The target was a bacterial copper-zinc superoxide dismutase, from Alphaproteobacteria: MKSSTLATVALCFLATPSFSQQQTDADAQFLDLEGKTVGMATLTGTPQGVVINVEVTGLPASQWVAFHVHETGTCDHEGQHESAGGHYNPGDKNHGYADPDGPHAGDMPNQYVPADGVLRAQVFNSMVRLGEGNDIKGRALMIHAKPDDYKTQPTGDAGDRLACAVIE

The starting binder was a helical miniprotein of 63 residues: SLEKMLKSFERAVKMYERLMARAEEKGDEEFAEAFRRTFEKELRQFKRGFARELFEELEEELQ

The site consisted mostly of target loops. The binder's first helix lay near the target's Asp76, Glu82 and the stretch from Asp149 to Asp157, while its second ran from Thr72 across the loop spanning Asn89 to His104. All structures and outcomes here are computed predictions, untested by experiment.

## Design 1: M5Q and T38S

The binder's Met5, in helix 1, grazed the target's Thr152 and Gln153, and Thr38, in helix 2, brushed Glu71 and Gly86. Changing both improved predicted binding, making this the reference. Gln5 rested against Thr152 and hydrogen-bonded to the Gln153 backbone, while Ser38 made no steady contact. The new amide plausibly suited the exposed backbone, though the binder's Ser8 lost its bond to Thr155 and neither change was tested alone.

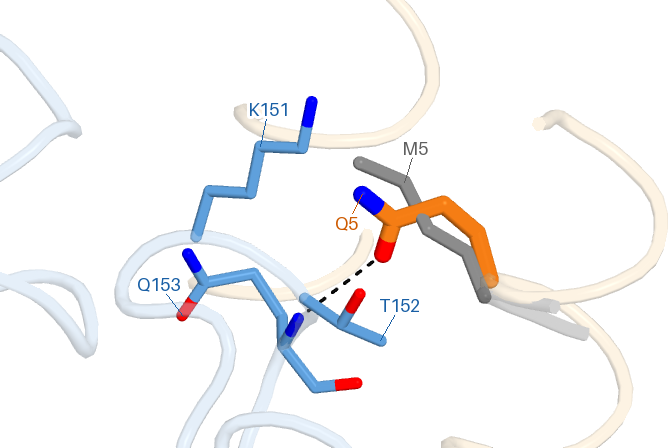
M5Q beside the target's Thr152 and Gln153, with the old side chain gray, the new one orange and target residues blue. Each close-up shows one of several predicted models, with close polar atoms joined by dashes; the text counts only contacts that most of the models share.

## Design 2: R11N and K41Y

The binder's Arg11 had no steady partner, while Lys41 hydrogen-bonded to the target's Asn89 backbone and lay against Asp92. With both replaced, predicted affinity fell sharply, and the binder could not be placed reliably. Losing two positive charges near an acidic surface may have been responsible.

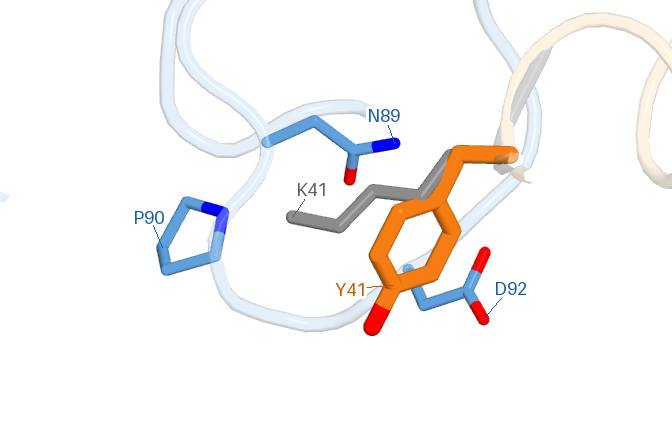
K41Y, overlaid on the earlier pose, near the target's Asn89 and Asp92.

## Design 3: R22V and E42P

The binder's Arg22 now only skimmed the target's Asp76 and Glu82, and Glu42 sat against Pro154. The prediction was a large regression from the reference, with no trustworthy pose. Proline lacks the backbone NH that a helix needs, so it may have disrupted helix 2.

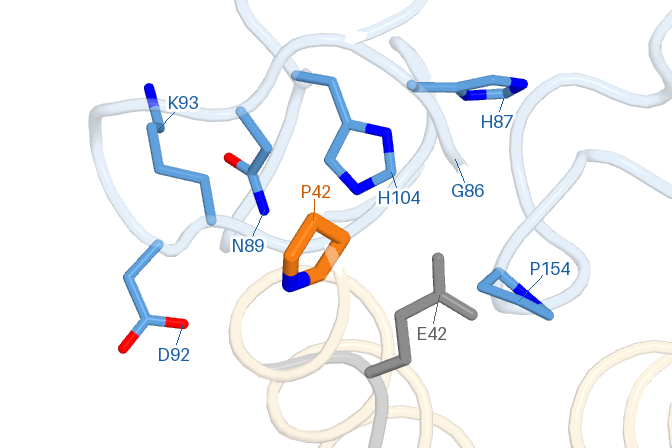
E42P, overlaid on the earlier pose, near the target's Gly86, Asn89 and Pro154.

## Design 4: K41R and L43K

These changes replaced Lys41, at the target's Asn89 and Asp92, and Leu43, which had no steady contact. They appeared neutral for predicted binding, and the reference stayed. Arg41 leaned on both target residues without the backbone hydrogen bond, and Lys43 found no partner. A long, positive side chain at 41 seemed sufficient.

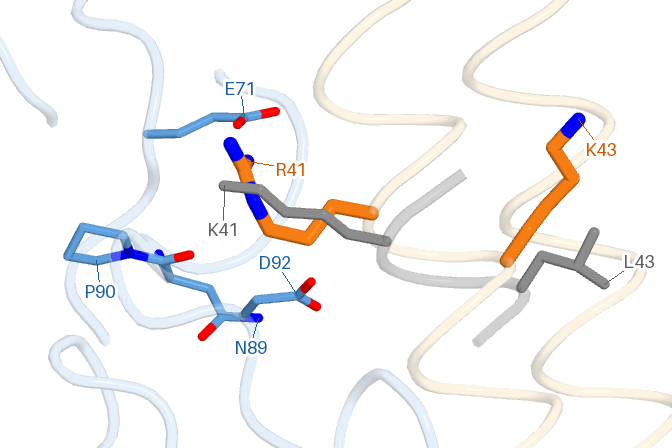
K41R and L43K, with the target's Glu71, Asn89 and Asp92.

## Design 5: F35A and R44F

In helix 2, Phe35 lightly touched the target's Thr72 and Ser83, and Arg44 formed a salt bridge with Asp92. Computed affinity dropped steeply with these changes, and the pose became uncertain. Phenylalanine cannot form that bridge, and alanine may have left a gap.

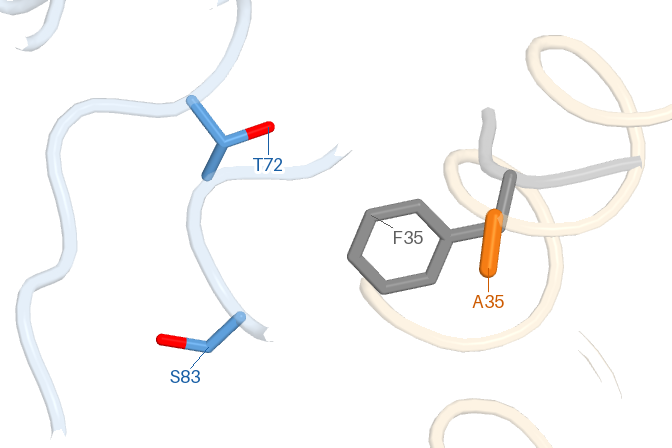
F35A beside the target's Thr72 and Ser83.

## Design 6: F9Y and R18Y

In helix 1, Phe9 grazed the target's Gln153, and Arg18 formed a salt bridge with Glu82. The double tyrosine design was predicted to be far worse than the reference and had no dependable placement. Losing the charge facing Glu82 was one possible cause.

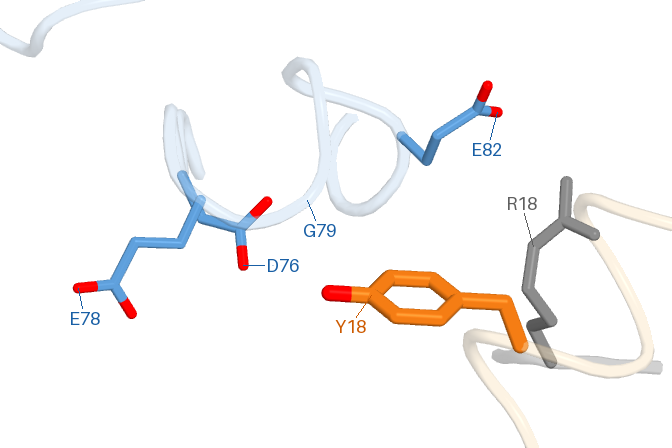
R18Y near the target's Asp76, Glu78 and Glu82.

## Design 7: F9T and E42W

This design altered Phe9, near the target's Gln153, and Glu42, against Pro154. It appeared to hurt predicted binding. Trp42 still met Pro154, but Thr9 made no steady contact. The binder's Gln5 shifted from Thr152 toward Gln153, and Tyr16 lost its hydrogen bond to the Gly86 backbone, suggesting that helix 1 had moved.

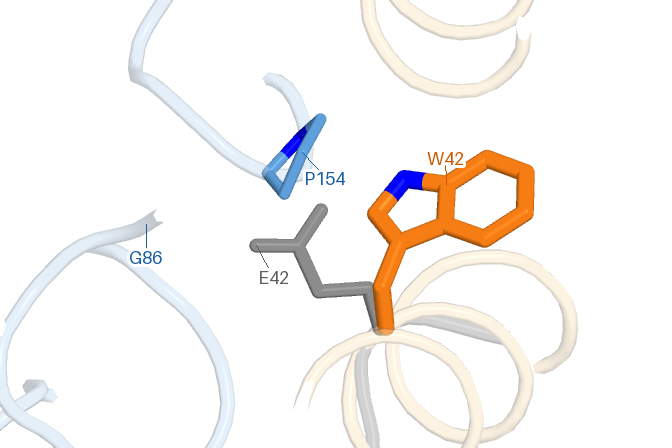
E42W beside the target's Gly86 and Pro154.

## Design 8: K4R and M15G

The binder's Lys4 formed salt bridges with the target's Asp149 and Asp157, while Met15 nestled against Glu82 and Gly85. Modelled affinity plunged with this pair, leaving no credible pose. Arginine kept the charge, so suspicion fell more on glycine, which removes the packing side chain and destabilizes helices.

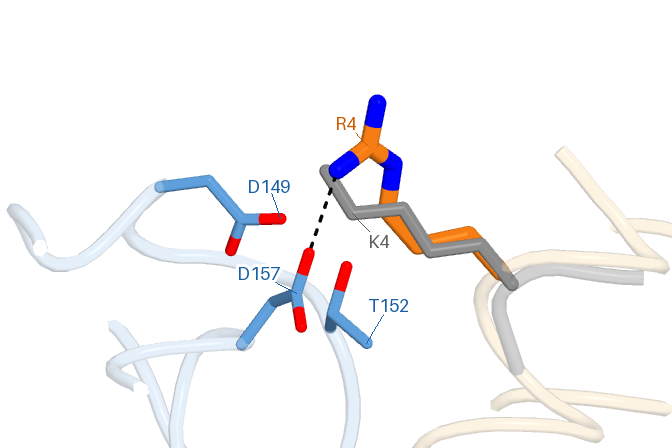
K4R near the target's Asp149, Thr152 and Asp157.

## Design 9: F9L and R22D

Both old residues made light contacts, Phe9 with the target's Gln153 and Arg22 with Asp76 and Glu82. The predicted result was far below the reference, with the placement unresolved. Asp22 may have been repelled by those acids. However, every design replacing Phe9 also fared worse, so its ring might have supported the binder's fold.

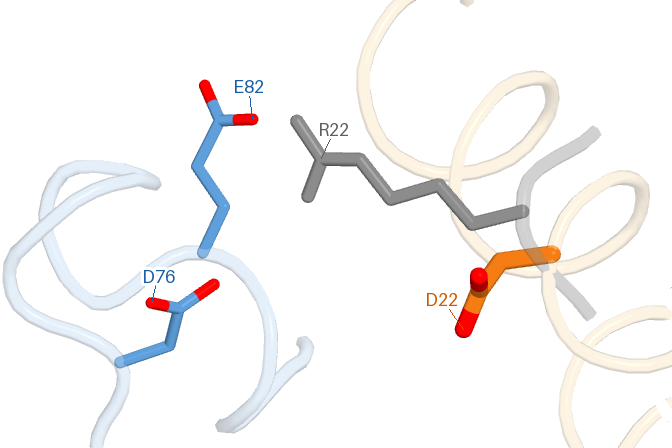
R22D near the target's Asp76 and Glu82.

## Design 10: M15R and K41R

Arginine replaced both Met15, against the target's Glu82 and Gly85, and Lys41, at Asn89 and Asp92. This looked very damaging to predicted binding, and no reliable pose emerged. Since design 4 had tolerated K41R, M15R was the likelier cause. That position may need hydrophobic packing despite its acidic neighbor.

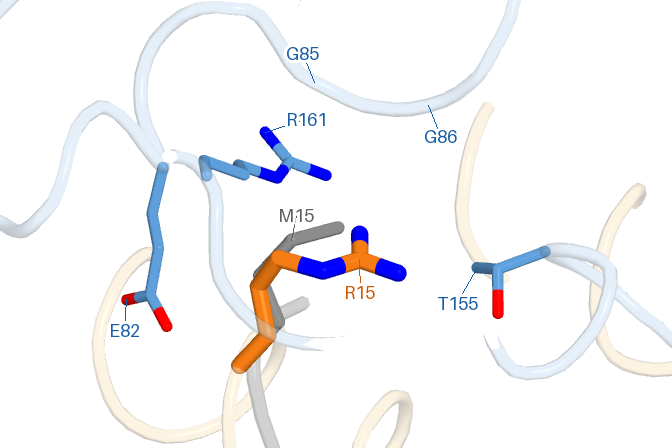
M15R near the target's Glu82, Gly85 and Arg161.

## Design 11: F31Y and G49A

The binder's Phe31 had no steady contact in the reference, and Gly49 only brushed the target's Asn94 and Gln153. With both changes, predicted affinity climbed substantially, and this became the reference. Ala49 settled against Gln153, while Tyr31 grazed Thr74. The added methyl may have filled a small space and steadied helix 2, though the credit could not be divided.

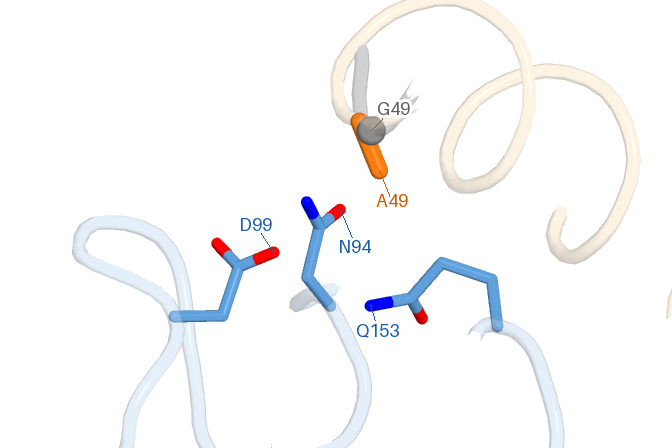
G49A beside the target's Asn94, Asp99 and Gln153.

## Design 12: K41R and F55R

Lys41 still met the target's Asn89 and Asp92, while Phe55 had no steady partner. Replacing them left the prediction about level with the reference, which was kept. Arg41 stayed against Asp92 and traded the Asn89 hydrogen bond for a salt bridge with Glu71, apparently an even exchange. Arg55 did not engage the target.

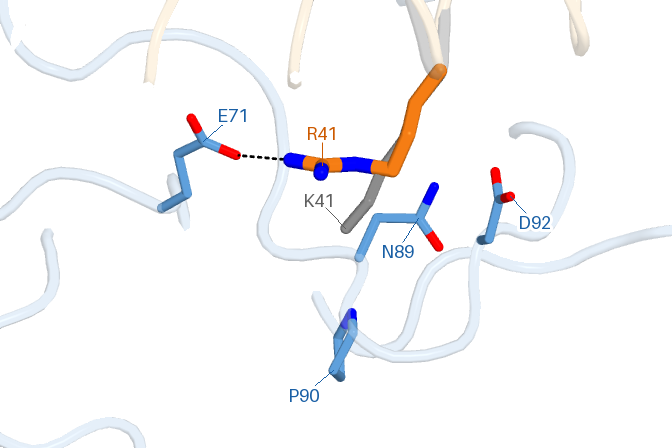
K41R with the target's Glu71, Asn89 and Asp92.

## Design 13: F35Q and F50Y

The binder's Phe35 skimmed the target's Thr72, Ser83 and Gly85, and Phe50 made no steady contact. The pair helped predicted binding and was carried forward. Gln35 hydrogen-bonded to Thr72, while Tyr50 remained unengaged. The binder's Tyr31 now lay against Thr72 and bonded to the Ser83 backbone. This polar patch seemed to suit side chains that could both reach it and hydrogen-bond.

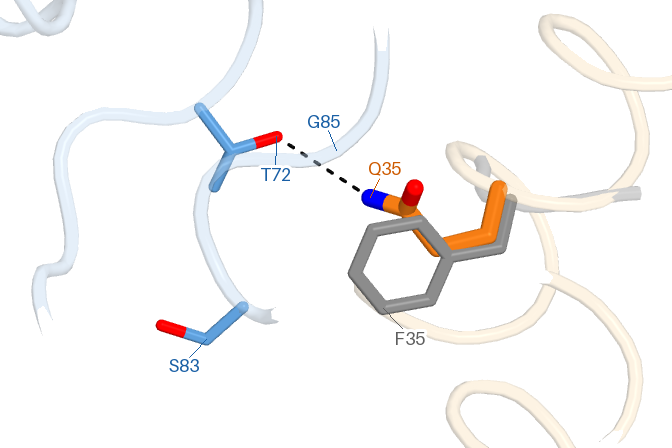
F35Q beside the target's Thr72, Ser83 and Gly85.

## Design 14: Q45E and A49G

The binder's Gln45 sat among the target's Lys93, Asn94 and His104, hydrogen-bonding to His104 and the Lys93 backbone, while Ala49 touched Gln153. With these changes, computed affinity slipped. Glu45 bonded to Asn89 and His104 but lost the Lys93 backbone bond, perhaps because glutamate lacks the amide donor. Gly49 only grazed Asn94 and Gln153, consistent with alanine having helped earlier.

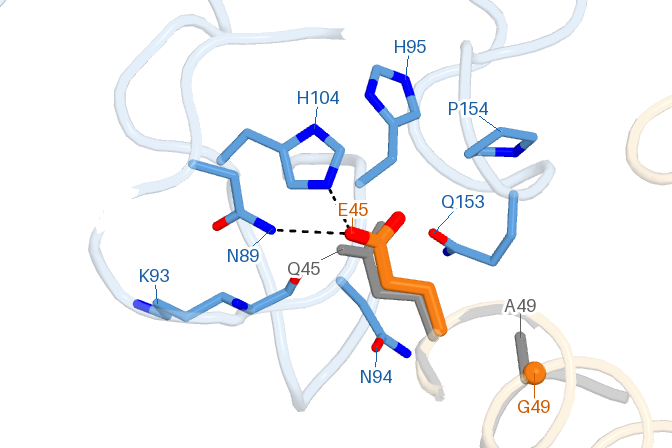
Q45E and A49G near the target's Asn89, Lys93, His104 and Gln153.

## Design 15: R11S and K41I

By now the binder's Arg11 formed a salt bridge with the target's Asp157, and Lys41 retained its Asn89 and Asp92 contacts. This design was a predicted step down from the reference. Ser11 had no steady partner, and Ile41 kept only the Asp92 contact. The binder's Gln35 also lost its Thr72 bond, and Gln45 its packing against His104. As in design 2, removing both charges seemed costly.

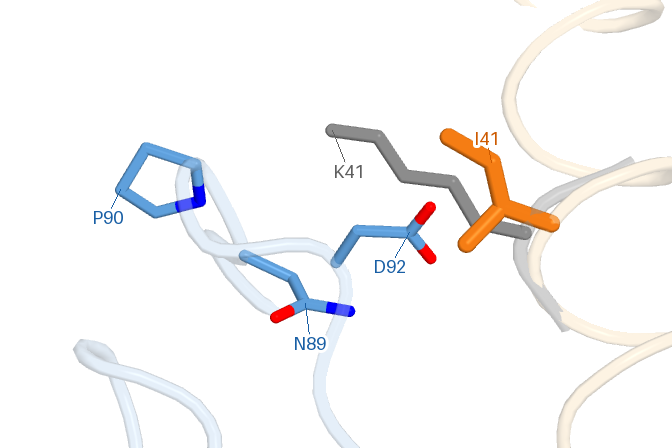
K41I near the target's Asn89, Pro90 and Asp92.

## Design 16: K41V and R52K

Alongside Lys41, at the target's Asn89 and Asp92, this design changed Arg52, which bridged to Asp99 and Asp101 and rested on Pro100. Predicted binding weakened. Val41 touched only Asp92, and Lys52 held no steady contact, suggesting that charge alone could not replace arginine's reach and broad tip. The binder's Gln35–Thr72 bond, Arg44–Asp92 bridge and Gln45–Lys93 packing also disappeared.

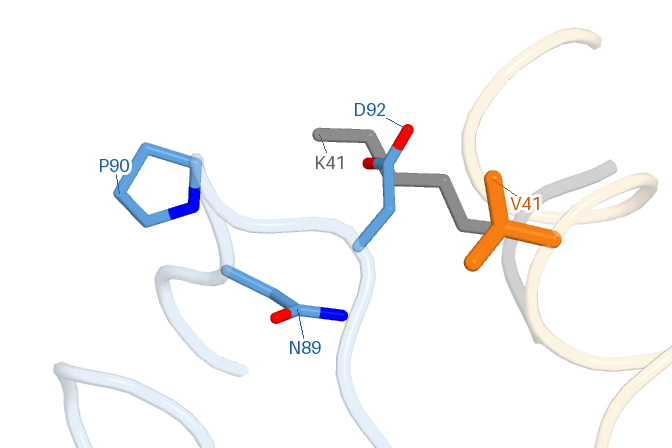
K41V near the target's Asn89, Pro90 and Asp92.

## What the predictions favor

The best was design 13, carrying M5Q, T38S, F31Y, G49A, F35Q and F50Y. It was predicted to bind far better than the start, with a confidently modelled interface.

Its sequence: SLEKQLKSFERAVKMYERLMARAEEKGDEEYAEAQRRSFEKELRQFKRAYARELFEELEEELQ

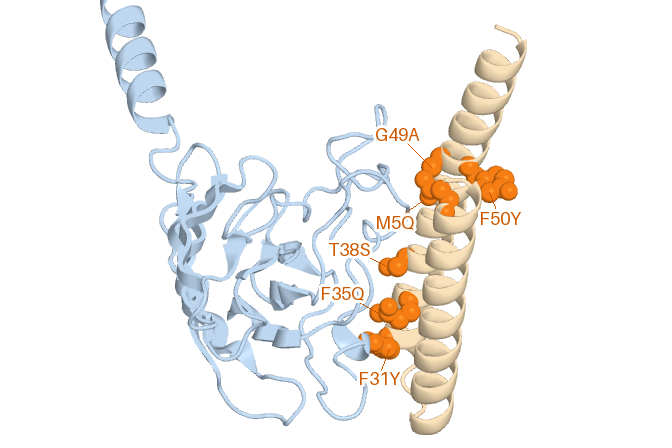
The final complex, with the target pale blue, the binder pale orange and the changed side chains as orange spheres.

The predictions favored long, positive binder side chains facing the target's acids: Lys4 at Asp149 and Asp157, Arg11 at Asp157, Arg18 at Glu82, Arg22 at Asp76, Arg44 at Asp92, and Arg52 at Asp99 and Asp101. Position 41 accepted lysine or arginine.

They also favored hydrogen-bond donors reaching the target's polar groups: the binder's Gln5 and Ser8 at Gln153, Tyr31 at Ser83, Gln35 at Thr72, Gln45 at Lys93 and His104, and Arg48 at Asp92 and Asn94. Hydrophobic packing came from Met15 and Leu19 at Glu82, Ala12 at Pro154 and Ala49 at Gln153.

Designs fared worse when they removed those positive charges, put acids at 22 or 45, introduced glycine or proline into a helix, or replaced Phe9, Met15 or Glu42. Because changes always came in pairs, these cautions remain inferences.